Scientist: The target is a GFA family protein from an unclassified Mesorhizobium.

Target sequence: MTGAERSGGCLCGNIRYRVTSQPRVHYCHCDMCRRATGSAFAVLGWVPSASLWWLKDKPFHRRSSPIAQRGFCRDCGSPITLAYDASPSEIALHVGTFDDPSDLTPHYNYGSGQRLGWICCGIDLPHHDTEERW

Starting minibinder: GEIKMEPIILKVSEEEFKKILKESLEEAIKEVKKDDDLTLSFGGEYNPYLGEYDAYILIKSKKGSEKLISFIYNKKKKKLDIYVSEKN

Here is the predicted structure of the unmutated complex.
């Protein structure tokens, strides 16, 4: 088995996906990711859009800003995806929706200017806030 | 990415599911062996929260086309869903 093929989905099981590439994983500390998940931070795994397969229902996508859409399960509310208009060839999956996320280790931080000070995870990782996509 | 969903839904025991999966994999292996242009990968996991096995067979061609066969088996419901998708 390679580590490239991975599966996941929402809490209720109505959304199931498979990806056929290794995700690029990072922490996201931005306010929008906090609100979209209800968590103090998000962990996102980016994959080529062409490597993502929807097996059952697709997420319901809602525009979350002038430049971004977020997908979630309309039945159970699980946040699933984030996509930027400027980067249509890739899409992010919330790492918590993978069936086995144990080796999906974040490699950098995004949105560090909004990071909550009591979060110690990833503190020594690089920060990648030099390009705005919004 | 294009996904084609033609689900086959069966009420089967876990033993019947394992047999179907084994036979599907054997058939896929035979197809791949006939054509040097094809490669095959397969795998599976159990999701304890949903009580489901999630298995797959992925066939890729050197020309870039891909065929994915996904098997989702719910132990409690004794329900097997088979999804066949292709990308070119």
């Amino acid at each position: 088995m390679t580590g490239a093929e991975r599966s996941g989905g929402c809490l209720c099981g109505n959304i199931r996906y498979r990806v056929t590439s290794q995700p690029r994983v990072h922490y996201c500390h931005c306010d929008m990711c906090r609100r979209a998940t209800g968590s103090a931070f998000a962990v996102l795994g980016w994959v080529p859009s062409a490597s993502l397969w929807w097996l059952k229902d697709k997420p319901f996508h809602r525009r979350s800003s002038p430049i971004a859409q977020r997908g979630f399960c309309r039945d159970c509310g699980s946040p699933i995806t984030l996509a930027y208009d400027a980067s249509p060839s890739e899409i992010a999956l919330h790492v918590g929706t993978f069936d086995d996320p144990s080796d999906l280790t974040p490699h950098y931080n995004y949105g560090s200017g909004q990071r909550l000070g009591w979060i110690c995870c990833g503190i020594d990782l690089p920060h990648h806030d030099t390009e705005e996509r919004w | 990415g294009e996904i084609k969903m033609e689900p086959i839904i069966l009420k089967v025991s876990e033993e019947e599911f394992k047999k179907i999966l084994k036979e599907s994999l054997e058939e896929a292996i035979k197809e791949v062996k006939k054509d040097d242009d094809l490669t095959l990968s397969f795998g599976g996991e159990y999701n304890p929260y949903l009580g489901e096995y999630d298995a797959y067979i992925l066939i890729k061609s050197k020309k870039g086309s891909e065929k994915l066969i996904s098997f989702i088996y719910n132990k409690k419901k004794k329900k097997l869903d088979i999804y066949v998708s292709e990308k070119n």

Colleague: Every structure and outcome here comes from computation, not from an assay.

Scientist: Binder Leu50 rests on target Gly13, Glu52 grazes target Lys56, and Leu58 meets target Glu5 and Thr20. Is Leu50→Lys + Glu52→Gln + Leu58→Asn a predicted gain, loss, or wash?

Colleague: A loss, with no reliable docking. Replacing two leucines with polar residues may cost packing, but no substitution is isolated.

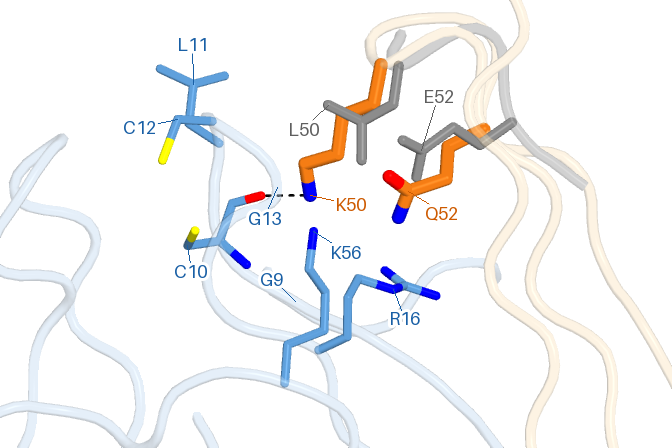
Leu50→Lys and Glu52→Gln near target Gly13 and Lys56, with old side chains gray, new ones orange and target residues blue. The close-ups each come from a single predicted structure, whose polar contacts are dashed; the text follows the consensus of the predictions, so the two can differ.

Scientist: Binder Tyr56 lies against target Glu5 and Arg18. How does Tyr56→His look for predicted binding?

Colleague: Essentially unchanged, so the starting design stays. Histidine keeps both contacts and hydrogen-bonds to Arg18, suggesting a smaller polar ring suffices.

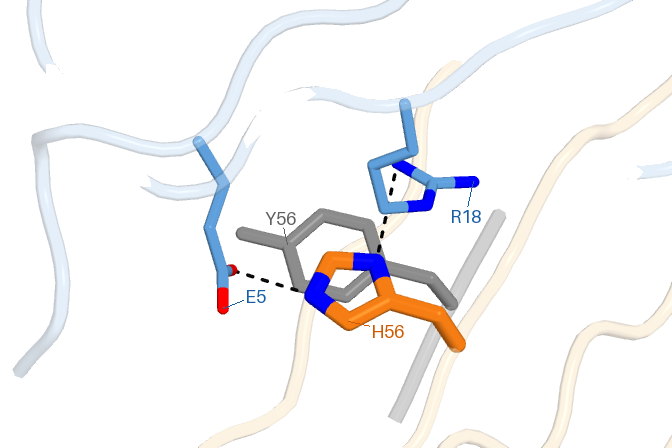
Tyr56→His with target Glu5 and Arg18.

Scientist: Binder Leu68 touches target Arg18 and Trp53. Which way does predicted binding move with Leu68→Asp?

Colleague: Downward, and the binder's placement becomes uncertain. Despite the nearby arginine, aspartate probably cannot replace a greasy side chain against tryptophan.

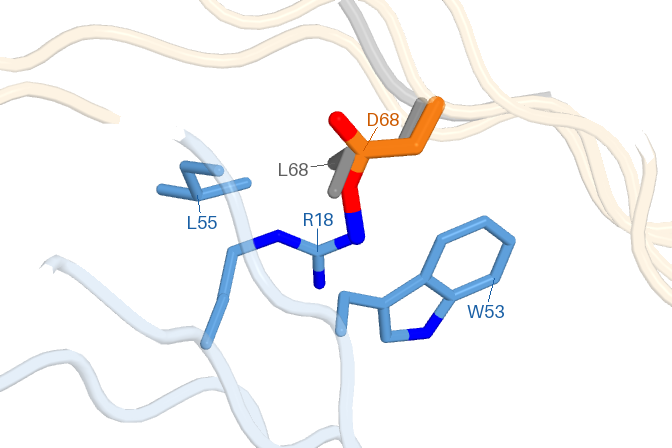
Leu68→Asp with target Arg18, Trp53 and Leu55.

Scientist: Binder Glu2 brushes target Trp53, and Tyr83 covers target Leu55 and Lys56. Binder Lys87 contacts Trp53 and hydrogen-bonds to the target backbone at Ala50 and Leu52. Is Glu2→Asp + Tyr83→Leu + Lys87→Arg a downgrade?

Colleague: Yes, a predicted downgrade, without a dependable pose. Losing the broad tyrosine ring could matter, though the three changes are confounded.

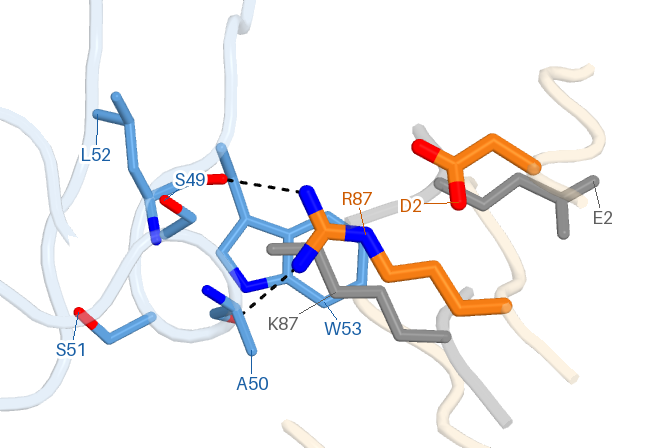
Lys87→Arg and Glu2→Asp near target Ala50, Leu52 and Trp53.

Scientist: Binder Glu45 sits near the like-charged target Asp99. Your verdict on Glu45→Thr: tighter, looser, or the same?

Colleague: Tighter in the prediction, making this the current lead. Threonine hydrogen-bonds to Asp99, likely turning repulsion into attraction, and binder Asp54 now also packs against target Arg16.

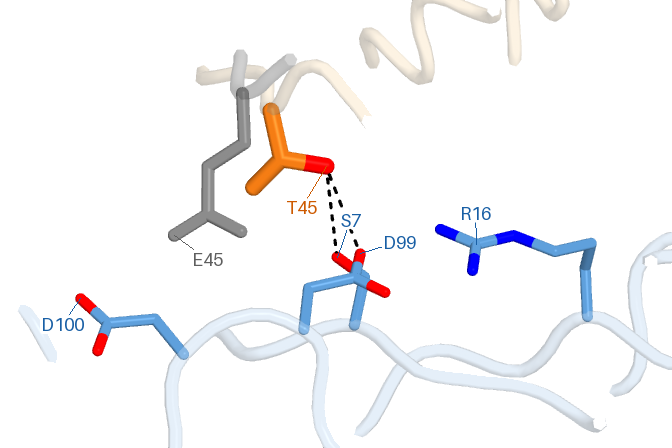
Glu45→Thr with target Arg16 and Asp99.

Scientist: Binder Glu2 only skims target Trp53. Does Glu2→Arg leave predicted binding better or worse?

Colleague: Neither, so it is not kept. Arginine reaches Trp53 and bonds to the target's Leu52 backbone, but binder Lys87 loses its bond there and Glu66 leaves Trp53. The changes seem to cancel.

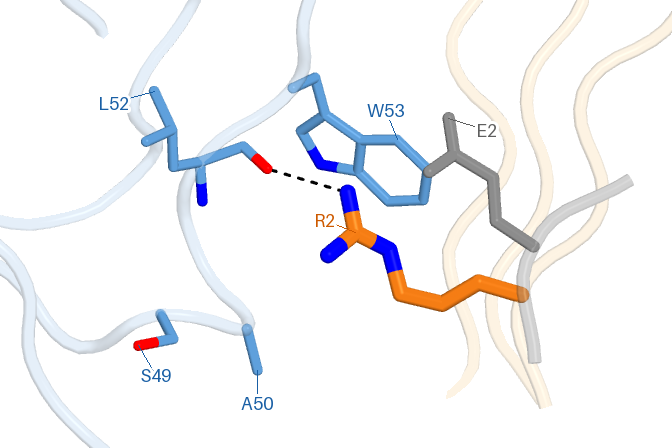
Glu2→Arg with target Leu52 and Trp53.

Scientist: Binder Phe42 and Val84 make no consistent target contact. Is Phe42→Lys + Val84→Ile a gain, loss, or wash?

Colleague: A predicted gain, and both join the current lead. Neither new residue steadily touches the target. Binder Ser70 gains a hydrogen bond to target Arg18, but the contacts offer no clear explanation.

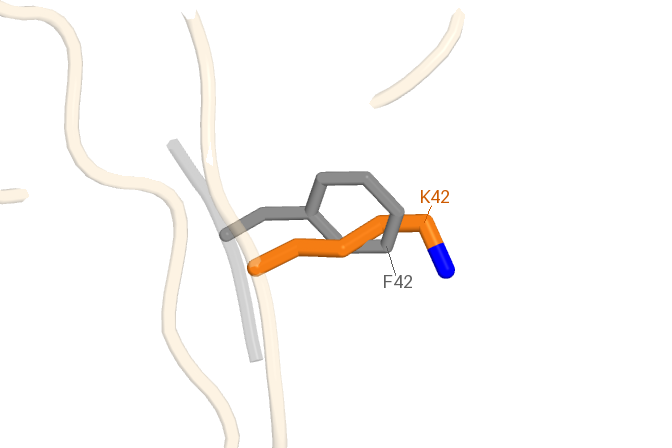
Phe42→Lys, with no target residue close enough to draw.

Scientist: Binder Ser85 sits against target Trp53. How does Ser85→Gln look?

Colleague: Predicted binding improves greatly, and this becomes the current lead. Glutamine keeps that contact and hydrogen-bonds to the target's Trp54 backbone, apparently because its longer side chain can reach the strand.

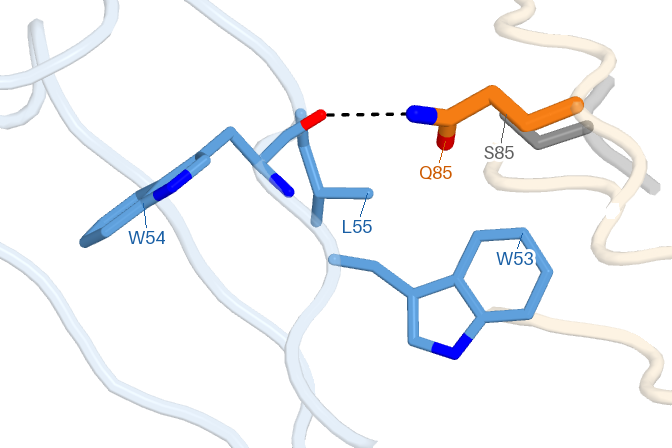
Ser85→Gln with target Trp53, Trp54 and Leu55.

Scientist: Binder Ser41 now hydrogen-bonds to target Glu5. Where does binding go with Ser41→Leu?

Colleague: Down, in the model. Leucine hardly meets Glu5, and binder Tyr56 also loses a hydrogen bond to it. That carboxylate seems to need polar partners.

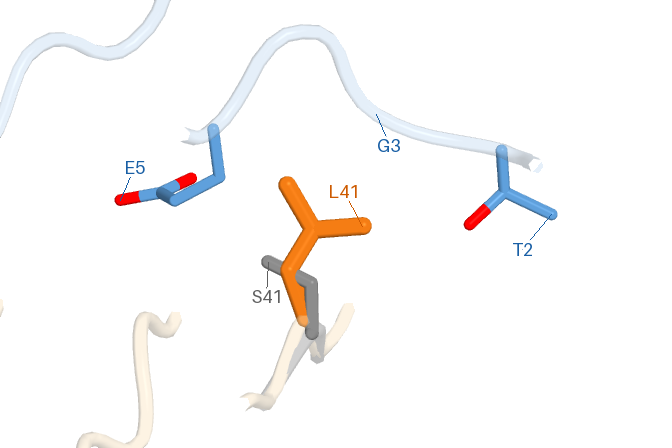
Ser41→Leu with target Thr2, Gly3 and Glu5.

Scientist: Binder Glu66 and Gln85 both contact target Trp53, and Gln85 bonds to the target's Trp54 backbone. Is Glu66→Val + Gln85→Ala a step down from the current lead?

Colleague: Yes, a large predicted one. Valine loses steady contact, while alanine touches Trp53 without the backbone bond. Binder Lys87 loses both its backbone bonds too. Either substitution could contribute.

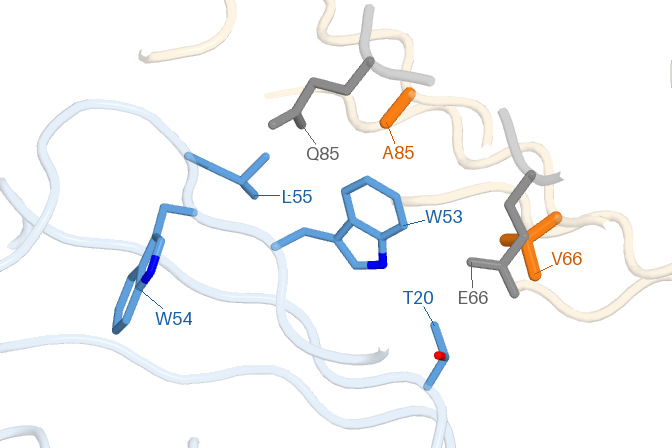
Gln85→Ala and Glu66→Val near target Trp53 and Trp54.

Scientist: Binder Lys60 has no regular target partner, Leu68 meets target Arg18 and Trp53, and Gln85 holds target Trp53 and Trp54. Is Lys60→Met + Leu68→Gly + Gln85→Lys tighter, looser, or the same?

Colleague: Much looser by prediction, and the pose shifts. Methionine and glycine make no lasting contact, and lysine keeps only Trp53. Binder Lys4 gains a salt bridge to target Asp57, apparently too little to offset the lost packing and hydrogen bonds.

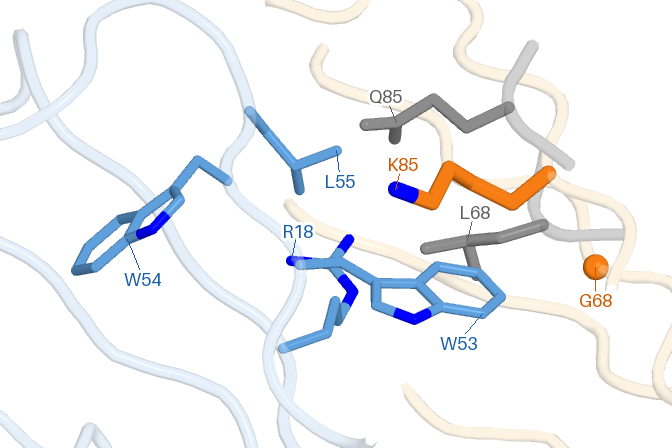
Gln85→Lys and Leu68→Gly near target Arg18, Trp53 and Trp54.

Scientist: Take Gln85→Ala alone, at the binder position touching target Trp53 and the Trp54 backbone. Better or worse?

Colleague: Predicted binding is far worse. Alanine still touches Trp53, but the Trp54 bond goes, as does binder Lys87's bond to target Leu52. Serine, alanine and lysine all lack the Trp54 bond, which suggests it is glutamine's advantage.

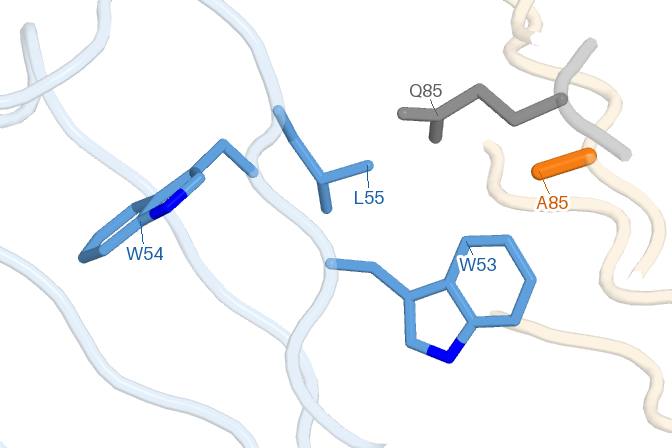
Gln85→Ala with target Trp53, Trp54 and Leu55.

Scientist: Binder Tyr56 bonds to target Glu5 and lies against Arg18, Glu86 grazes target Trp53, and Lys87 holds target Ala50, Leu52 and Trp53. Gain, loss, or wash for Tyr56→His + Glu86→Tyr + Lys87→Arg?

Colleague: A predicted gain, so all three enter the current lead. Each preserves its predecessor's contacts, and binder Lys4 adds a bond to the target's Leu55 backbone. Histidine alone was neutral earlier, but no single substitution can be credited.

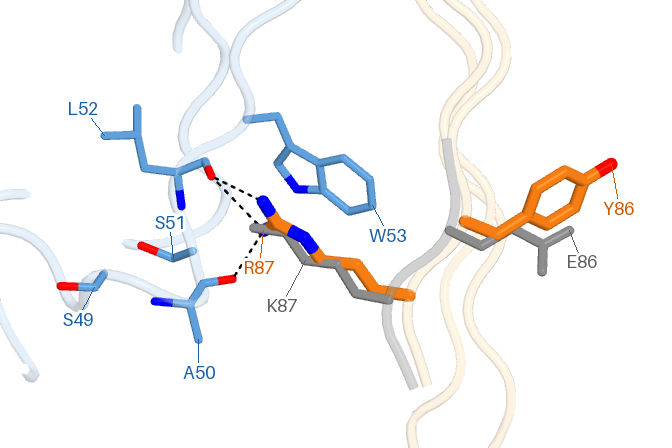
Lys87→Arg and Glu86→Tyr near target Ala50, Leu52 and Trp53.

Scientist: Binder Leu50 now rests on target Cys12, while Ser70 bonds to target Arg18 and touches Leu55. How does Leu50→Phe + Ser70→Leu look?

Colleague: Very poor: predicted binding falls steeply, and no convincing complex forms. Both residues are bulkier and leucine cannot supply serine's hydrogen bond, so crowding or lost polarity may be responsible.

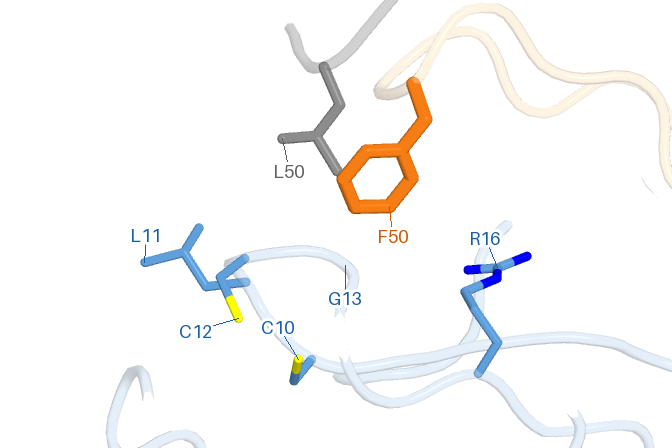
Leu50→Phe with target Cys12, Gly13 and Arg16.

Scientist: Binder Glu52 forms a salt bridge with target Lys56, Asp54 bridges target Arg16 and Arg18 near Asp99, and Ser70 contacts target Arg18 and Leu55. Which way with Glu52→Lys + Asp54→Tyr + Ser70→Thr?

Colleague: Sharply downward in the prediction, with no trustworthy pose. Stripping two acids from opposite a basic patch, and making one a lysine, is a plausible cause, though threonine's share is unknown.

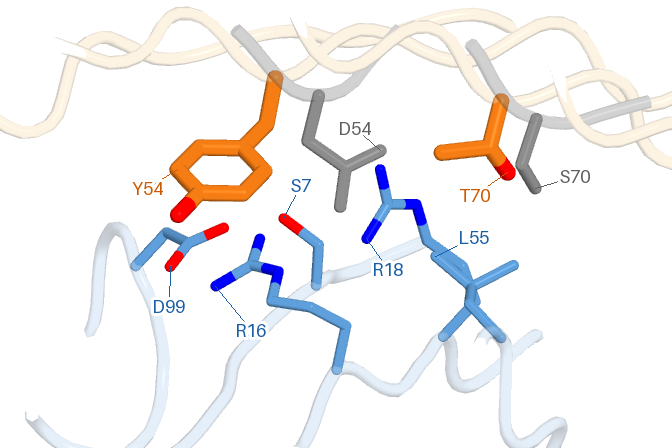
Asp54→Tyr and Ser70→Thr near target Arg16, Arg18 and Leu55.

Scientist: Binder His56 bonds to target Glu5 and touches Arg18, and Tyr83 covers target Leu55 and Lys56. Should His56→Trp + Tyr83→Asp count as a downgrade?

Colleague: Yes, a large predicted downgrade. Tryptophan keeps the packing without the hydrogen bond, and aspartate scarcely reaches target Trp54 and Leu55. Binder Lys4 loses its bonds to those residues' backbone, and Thr45 its bond to target Asp99. Either change may be at fault.

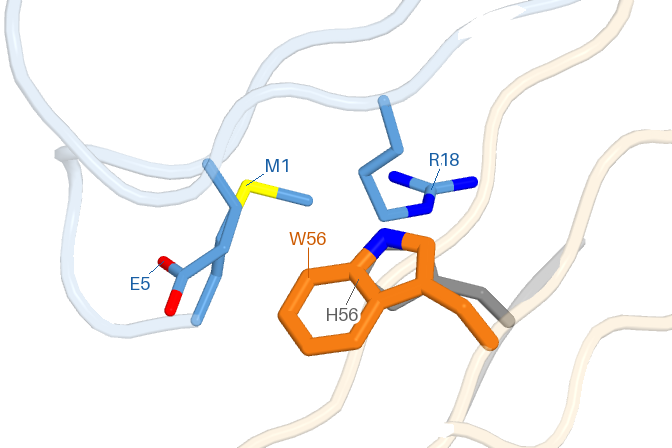
His56→Trp with target Met1, Glu5 and Arg18.

Scientist: And Tyr83→Asn, replacing only that binder ring over target Leu55 and Lys56: tighter, looser, or the same?

Colleague: Far looser, as modelled. Asparagine only brushes Leu55, and the same binder Lys4 and Thr45 bonds disappear. The ring probably supplies packing that helps seat the whole binder.

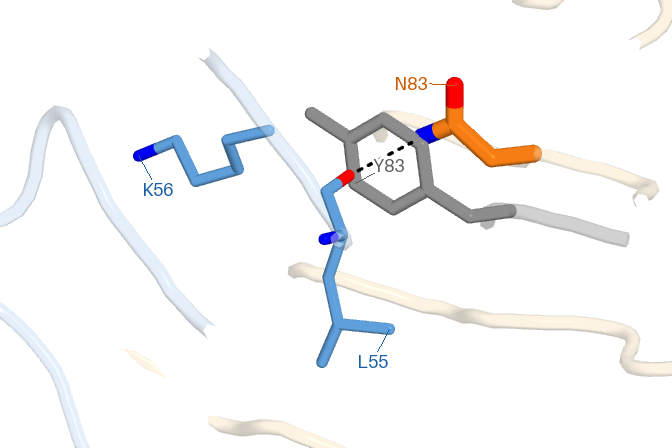
Tyr83→Asn with target Leu55 and Lys56.

Scientist: Which design comes out best overall?

Colleague: The one carrying Phe42→Lys + Glu45→Thr + Tyr56→His + Val84→Ile + Ser85→Gln + Glu86→Tyr + Lys87→Arg. It is predicted to bind far better than the start, with a confidently modelled interface.

Final sequence: GEIKMEPIILKVSEEEFKKILKESLEEAIKEVKKDDDLTLSKGGTYNPYLGEYDAHILIKSKKGSEKLISFIYNKKKKKLDIYIQYRN

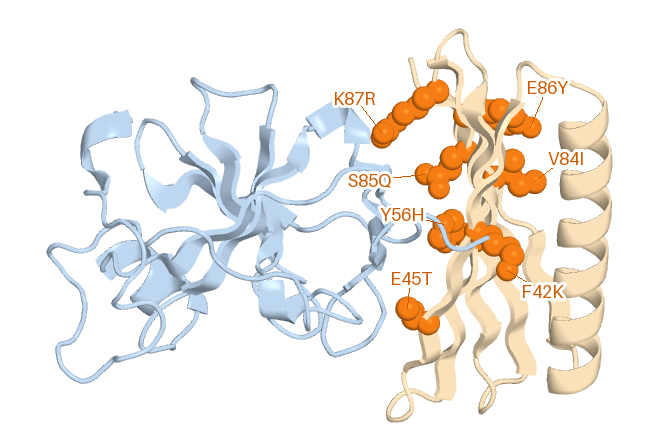
The final complex, with target pale blue, binder pale orange and side chains that differ from the start as orange spheres.

Scientist: What does this target want from a binder?

Colleague: The predictions favor packing and backbone hydrogen bonds along the target's Ala50 to Lys56 stretch. On the binder, that means glutamine at 85 reaching the Trp54 backbone, hydrophobic Leu68 against Trp53, aromatic Tyr83 over Leu55 and Lys56, and arginine or lysine at 87.

They also favor complementary polar groups: binder Thr45 facing target Asp99, and binder Ser41 with histidine or tyrosine at 56 facing target Glu5. Binder Glu52, Asp54 and Ser70 look worth keeping opposite the target's basic residues, as does Leu50 by target Cys12, though these were only changed in combinations.

They disfavor an acid at binder position 45 or 68, a greasy residue at 41, a short side chain at 85, and a small polar replacement for Tyr83.